# Side-chain changes in a minibinder against a bacterial methylated-DNA--protein-cysteine methyltransferase

Target sequence: MRFYSYIASPLGRILLTSDGESLTGLYLEGQKYEPEPGAGWTRNDTLPLFTTTAAQLAEYFAGTRSSFELPLAPAGTPFQQRVWRRLLEIPYGARISYGDIAHEMGKPQAARAVGAAVGRNPLSIIVPCHRVVGSDGALTGYAGGLERKVALLELEDRHAPAGARRAQRASAARTGAPQPGPRRAAARRAGPR

Starting binder, 63 residues: MFERLRRLFLAALAGDEEALRELRREAKRPRDFSLYYRAFAEGVKEMIREREREARRRGIRPR

Folding the sequences together gives this model.
């Protein structure tokens, strides 16, 4: 069974999908790989899981929720599933690189394949693919568009606990990723050289 | 401006397409995003309260 509903959000309309027991999709309007509900899909705007998801999204955008407590069942290959499970471990307000994920998976040469799997994440926001960046801190891709990625990261930066921010800075320093600096003309500005 | 955005989010959450179009227009204007985020959160809270009130009414009126 496939249930769906549309909800408004600060980042545009969201499509929620479910198998009746677990959330299978959260898609931002116009994002890459957003499905179109088909003839076999059943719209259900009051499914309790969708109401709970909306409530947790409300708390997340208000800055009072740092992790989601929802049953998830994203469909994907075993490799995609491994990547998405790793994304769920990235702390609120923290960032890691595609290369870090590849290295932790025992496949340090697989950063491009990791990036492809990150982009195929069917559960935007909840599975936090917005927290994955390039090794230099570059925001090189997001299925929902870079503007939305920036908005999510800025929201989390504003509300992150001090401990999470410390972990983020330490991780960035170890990876060599540039920190957001003073407004002086830093050699590495946003965007590639 | 908060009350207007809150009512728009509540209406859009209830399926009002005009409210959704208006929210898309509002999202293009320079503004404090914290206000926009708070309006959404309050709209969702009200939607949930309305659904709870409806559920209690159905529980009072037998099938």
């Amino acid at each position: 069974m496939r249930f769906y509903s549309y909800i408004a959000s600060p980042l545009g309309r969201i499509l929620l999908t479910s198998d009746g027991e677990s959330l299978t999709g959260l898609y931002l309007e116009g994002q890459k790989y957003e499905p179109e509900p088909g003839a076999g899909w059943t719209r259900n705007d009051t499914l309790p899981l969708f109401t709970t998801t909306a409530a947790q999204l409300a708390e997340y955008f208000a800055g009072t929720r740092s992790s989601f407590e929802l049953p998830l069942a994203p469909a994907g290959t075993p490799f995609q599933q491994r990547v998405w499970r790793r994304l769920l471990e990235i702390p609120y307000g923290a960032r890691i690189s595609y290369g870090d994920i590849a290295h932790e998976m025992g496949k340090p040469q697989a950063a491009r394949a990791v990036g492809a799997a990150v982009g195929r994440n069917p559960l935007s926001i909840i599975v936090p693919c917005h927290r994955v960046v390039g090794s230099d801190g570059a925001l090189t891709g997001y299925a929902g568009g870079l503007e939305r990625k920036v908005a999510l990261l800025e929201l989390e930066d504003r509300h992150a606990p001090a401990g999470a921010r410390r972990a983020q800075r330490a991780s960035a320093a170890r990876t060599g990723a540039p920190q957001p600096g003073p407004r002086r003309a830093a050699a590495r500005r946003a965007g590639p050289r | 401006m908060f009350e207007r955005l809150r009512r728009l989010f509540l209406a859009a959450l209830a399926g009002d397409e005009e409210a959704l179009r208006e929210l898309r227009r509002e999202a293009k204007r320079p503004r404090d995003f914290s206000l926009y985020y708070r309006a959404f959160a309050e709209g969702v809270k009200e939607m949930i309260r309305e659904r709870e009130r409806e559920a209690r009414r159905r529980g009072i009126r037998p099938r």

The site on the methyltransferase combined a strand and loop, running from Ile7 through Pro10 to Arg13, with a helical face bearing Ala54, Ala55, Ala58 and Phe61. The binder's first helix met the strand and loop, its second reached target Arg13 and Glu29, and its third lay along the helical face. All structures and binding changes described here were computed, and none was measured.

Mutant 1. The starting design served as the first running best, and its phenylalanine 9 and tyrosine 37 were both changed to leucine. Phe9 had rested on target Ser9 and Pro10, and Tyr37 on target Pro10, Phe61 and Leu155. With these changes, affinity was predicted to fall sharply. No reliable bound structure emerged. Leucine may not have filled the space left by a broad aromatic ring, though the two effects could not be separated.

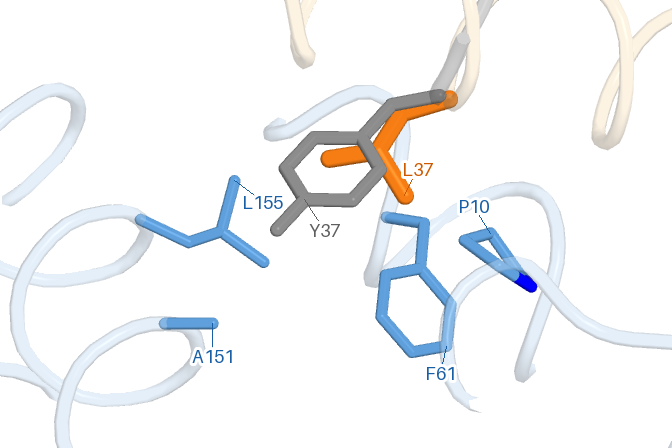
Tyrosine 37 to leucine, overlaid on the earlier pose, with the old side chain gray, the new one orange, and target Pro10, Phe61, Ala151 and Leu155 blue. Each close-up shows one of several predicted models, with close polar atoms joined by dashes; the text counts only contacts that most of the models share.

Mutant 2. Alanine 12, which grazed target Ala8 from the binder's first helix, was changed to lysine. The computed effect on binding was strongly unfavorable. The binder could not be placed with confidence, perhaps because this spot had little room beyond a methyl group.

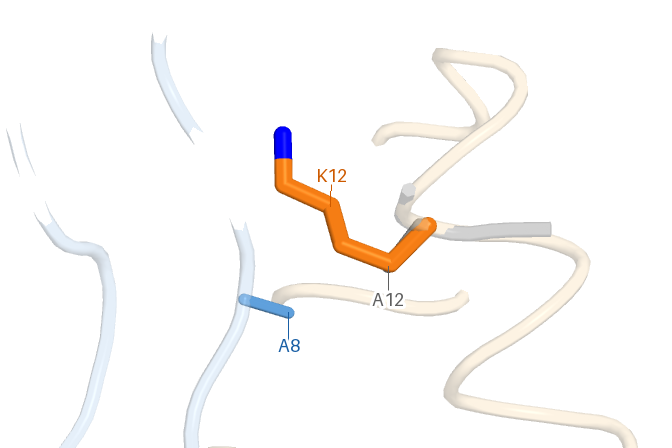
Alanine 12 to lysine, beside target Ala8.

Mutant 3. In the third helix, tyrosine 36, which lay against target Pro10, was changed to valine. Relative to the running best, modelled binding moved steeply downward. Val36 still touched Pro10, so contact alone was evidently not enough. Aromatic faces pack well against proline rings, and valine, which also suits helices poorly, offers no such face.

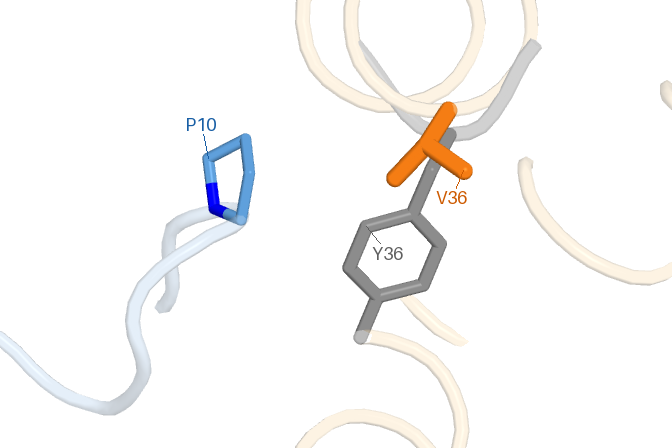
Tyrosine 36 to valine, beside target Pro10.

Mutant 4. Changing phenylalanine 9 to threonine replaced the first-helix ring that covered target Ser9 and Pro10. Affinity was expected to decrease greatly. No dependable complex was obtained, and a short, polar side chain probably could not cover the loop as the ring had.

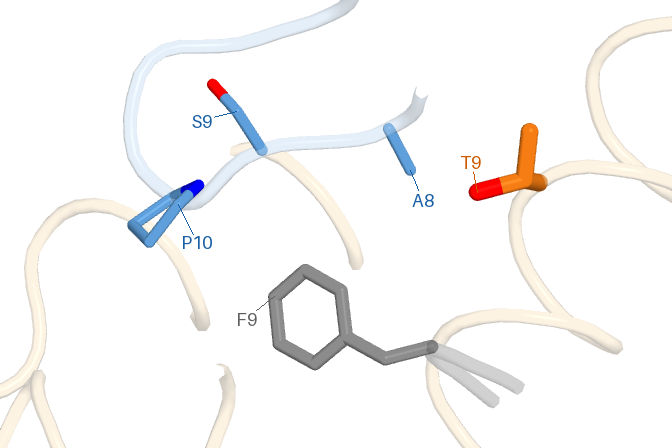
Phenylalanine 9 to threonine, overlaid on the earlier pose, with target Ala8, Ser9 and Pro10.

Mutant 5. Two third-helix neighbors changed, phenylalanine 40 to isoleucine and alanine 41 to valine. Phe40 had bridged target Ala8, Ser9 and Pro10 on one side and Leu57, Ala58 and Phe61 on the other, while Ala41 had met target Ala58. The predicted effect was highly unfavorable, and the binding position became uncertain. Losing the bridging ring, crowding Ala58, or both could have been responsible.

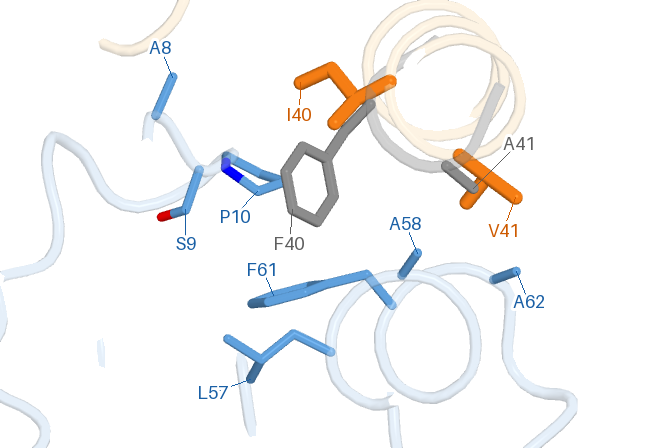
Phenylalanine 40 to isoleucine and alanine 41 to valine, overlaid on the earlier pose, with target residues including Pro10, Leu57, Ala58 and Phe61.

Mutant 6. Valine 44, seated on target Ala54 and Ala58 a turn further along the same helix, was changed to isoleucine. Computed binding dropped far below the running best, with no trustworthy pose. Isoleucine adds just one carbon, which suggested that the binder and target helices fitted very closely here.

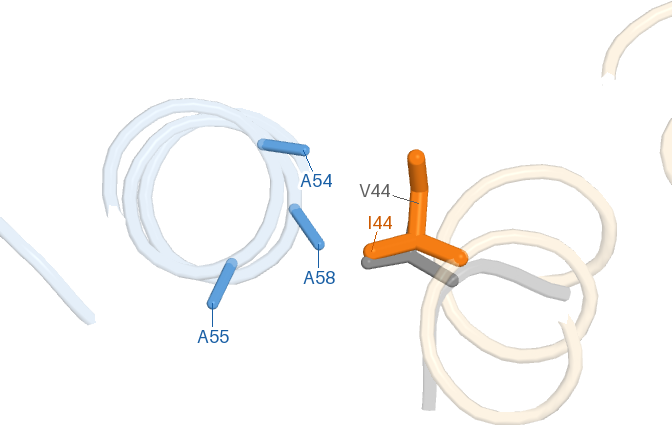
Valine 44 to isoleucine, facing target Ala54, Ala55 and Ala58.

Mutant 7. The binder's serine 34 was changed to proline and its arginine 61 to alanine. Ser34, early in the third helix, had brushed target Arg158, while Arg61 in the tail had no lasting partner. With this pair, affinity was predicted to increase, and the mutant became the running best. Pro34 still only brushed Arg158 and Ala61 stayed free, but binder Phe33 now lay on target Ala151. The start of the helix may have settled differently, although neither change could be credited alone.

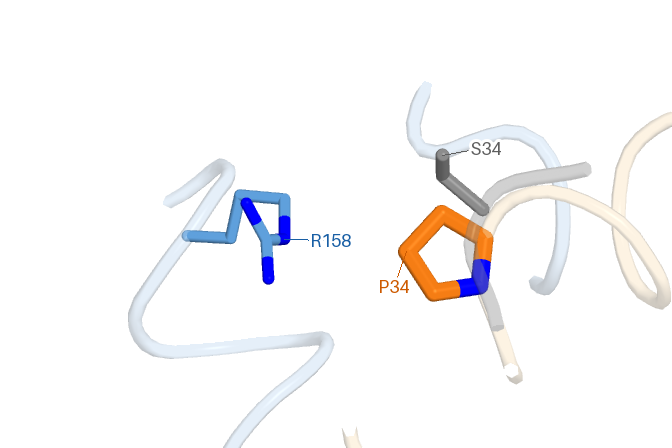
Serine 34 to proline, near target Arg158.

Mutant 8. Alanine 14, a first-helix residue with no regular target contact, was changed to methionine. The modelled effect was neutral, and the change was not kept. Met14 found no partner either, which probably explained the indifference, although binder Leu13 lost its contact with target Ile7.

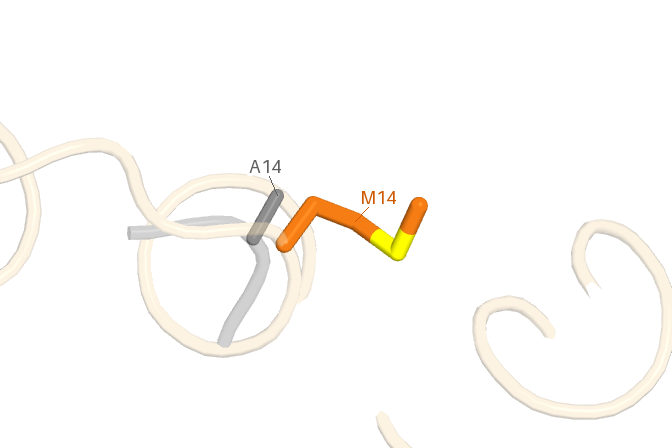
Alanine 14 to methionine, with no target residue close enough to draw.

Mutant 9. Alanine 12 was changed to valine and, in the third helix, methionine 47 to phenylalanine. The old residues had only skimmed target Ala8 and Ala54, respectively. Predicted binding moved sharply downward, and no convincing complex formed. As with lysine, crowding at position 12 was plausible, but the rigid ring at 47 could also have contributed.

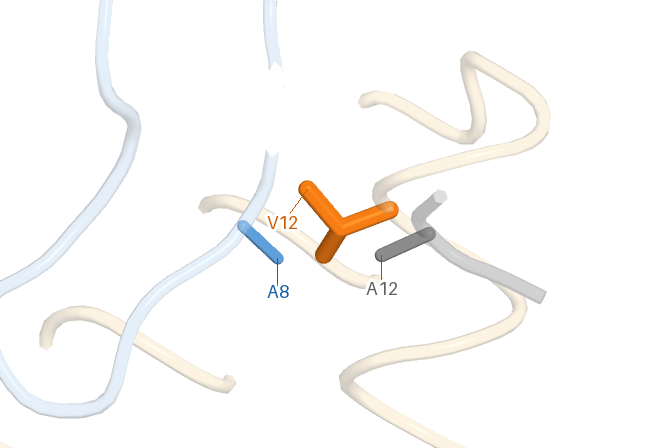
Alanine 12 to valine, beside target Ala8.

Mutant 10. Changing tyrosine 36 to phenylalanine removed the hydroxyl from a ring resting on target Pro10. Affinity was expected to rise, and this became the running best. Phe36 kept the same partner, so the contacts did not explain the gain. Taken with the valine result, it suggested that the ring was useful and the hydroxyl, perhaps costly to strip of water, was not.

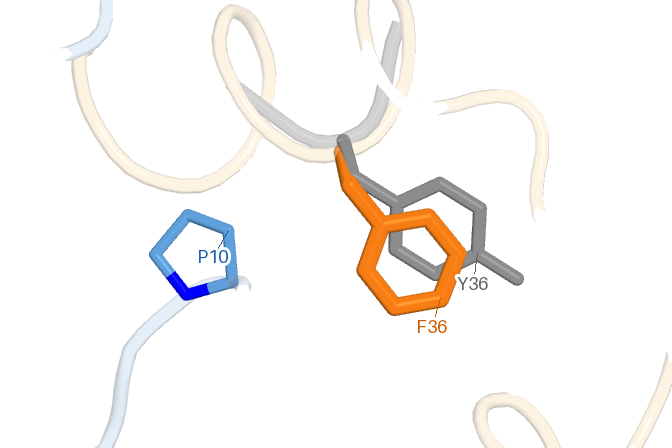
Tyrosine 36 to phenylalanine, beside target Pro10.

Mutant 11. Leucine 20, which leaned on target Arg13 from the second helix, was changed to tyrosine, and isoleucine 60, unengaged in the tail, to arginine. The computed effect was neutral, and neither was kept. Tyr20 touched target Gly12, Arg13 and Glu29, hydrogen-bonding to Glu29 and the Arg13 backbone, while Arg60 remained free. Binder Glu17 gained a salt bridge to Arg13, and binder Arg24 no longer sat near that like charge, but Phe40 lost target Ala8. The new polar contacts may only have repaid the cost of displacing water.

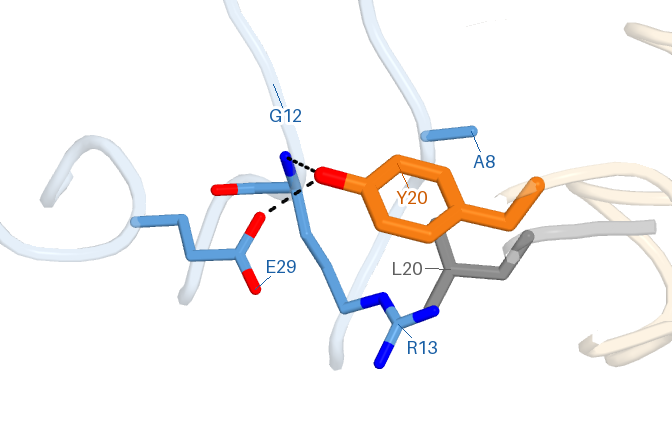
Leucine 20 to tyrosine, with target Ala8, Gly12, Arg13 and Glu29.

Mutant 12. Proline 30, in the loop before the binder's third helix and without a consistent target contact, was changed to valine. Modelled binding moved neither up nor down, so proline stayed. Val30 was equally unengaged, and the loop apparently did not depend on proline's rigidity.

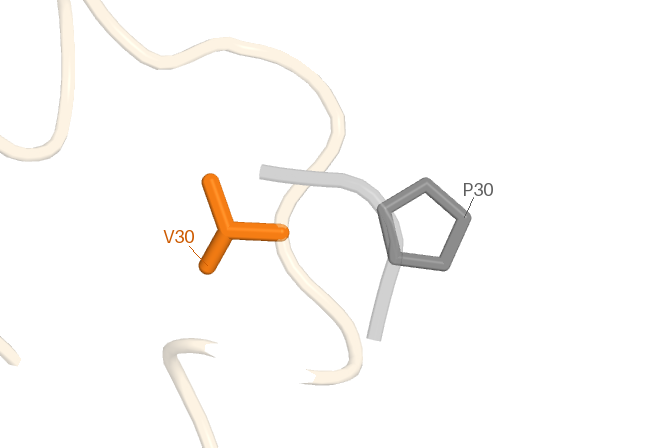
Proline 30 to valine, with the old binder overlaid on the new pose and no target residue near enough to draw.

Mutant 13. Leucine 20, still resting on target Arg13, was changed to phenylalanine. Affinity was predicted to stay put, and leucine was retained. Phe20 spread over target Tyr6, Ile7, Ala8 and Arg13, while binder Ala41 lost target Ala58. A gain at one edge may have been offset elsewhere.

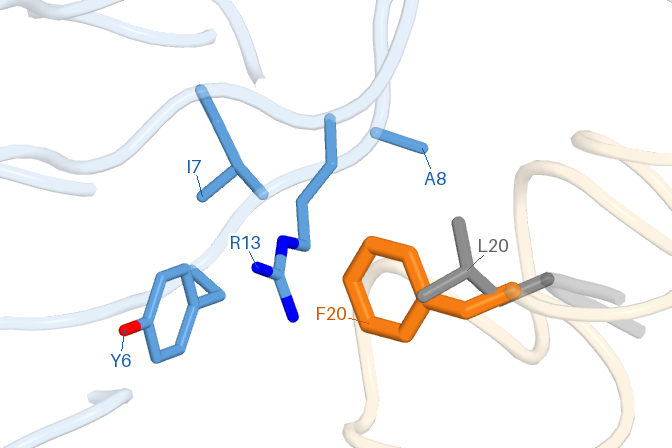
Leucine 20 to phenylalanine, with target Tyr6, Ile7, Ala8 and Arg13.

Mutant 14. Proline 34, in glancing contact with target Arg158, was changed to glutamate. The predicted effect was neutral, and proline remained. Despite its opposite charge, Glu34 made no stable contact with Arg158. Proline was thus apparently not essential, perhaps because both residues suit the first turn of a helix.

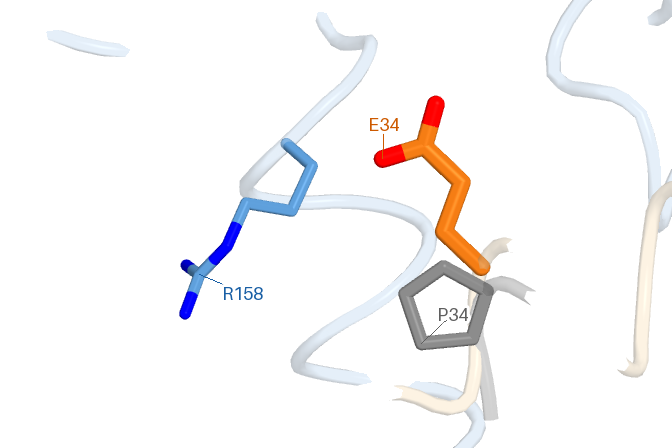
Proline 34 to glutamate, near target Arg158.

Mutant 15. Phenylalanine 33, lying on target Leu11 and Ala151 at the start of the third helix, was changed to lysine. Computed binding moved upward, making this the running best. Lys33 gave up that packing for a salt bridge with target Glu154. A complementary charge probably suited this rim of the site better than a hydrophobic ring.

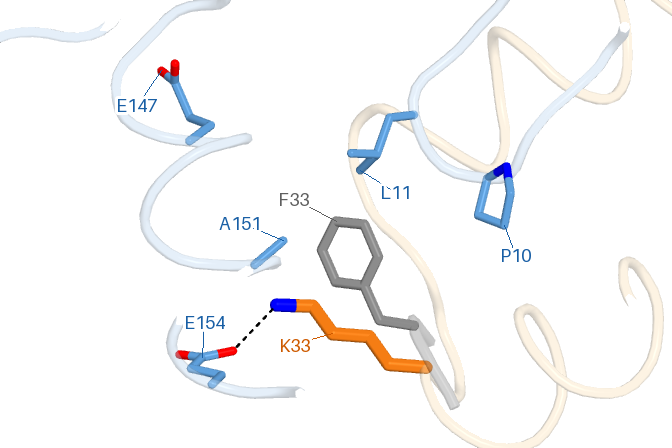
Phenylalanine 33 to lysine, with target residues including Leu11, Ala151 and Glu154.

Mutant 16. Arginine 24 and valine 44 were both changed to tyrosine. Arg24, in the second helix, had formed a salt bridge with target Glu29 while sitting near the like-charged target Arg13, and Val44 had fitted against target Ala54 and Ala58. Affinity was expected to decrease greatly, and no reliable pose was found. Crowding at 44 would agree with the isoleucine result, though the lost salt bridge may also have mattered.

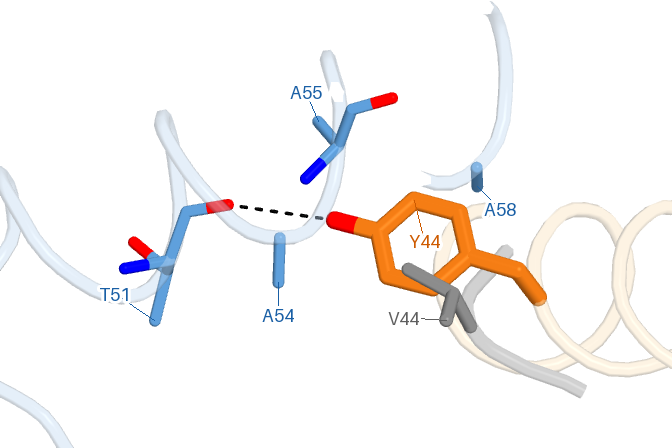
Valine 44 to tyrosine, facing target Thr51, Ala54, Ala55 and Ala58.

The best design overall was mutant 15, predicted to bind far better than the start. It carried phenylalanine 33 to lysine, serine 34 to proline, tyrosine 36 to phenylalanine and arginine 61 to alanine.

Final binder: MFERLRRLFLAALAGDEEALRELRREAKRPRDKPLFYRAFAEGVKEMIREREREARRRGIAPR

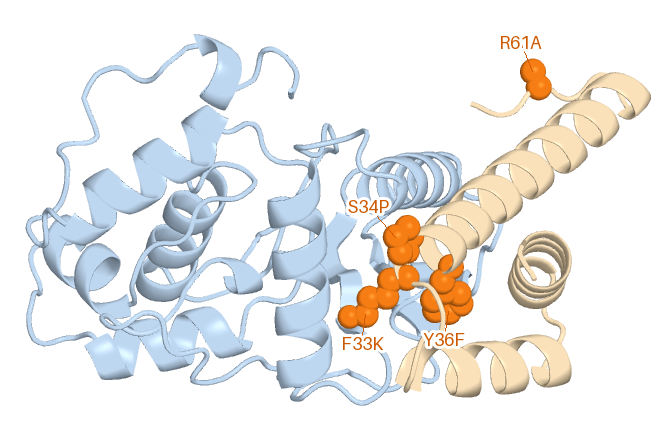
The final complex, with the target pale blue, the binder pale orange and side chains that differ from the start as orange spheres.

The predictions favored aromatic rings around target Pro10, supplied by binder Phe9, Phe36, Tyr37 and Phe40. The evidence was most direct at 9 and 36, which were changed singly. Against the target's alanine-rich helix, they favored keeping the compact Ala41 and Val44. Binder Leu13, Ile48 and Arg51 also made contacts but were never varied. At the rim, the preferred design paired Lys33 with target Glu154 and Arg24 with target Glu29, and position 34 accepted proline or glutamate.

The changes to avoid, by these predictions, were swapping the central rings for smaller side chains and adding bulk at Ala12 or Val44. Extra contacts from position 20 brought no computed benefit, and neither did changes at the unengaged positions 14 and 30.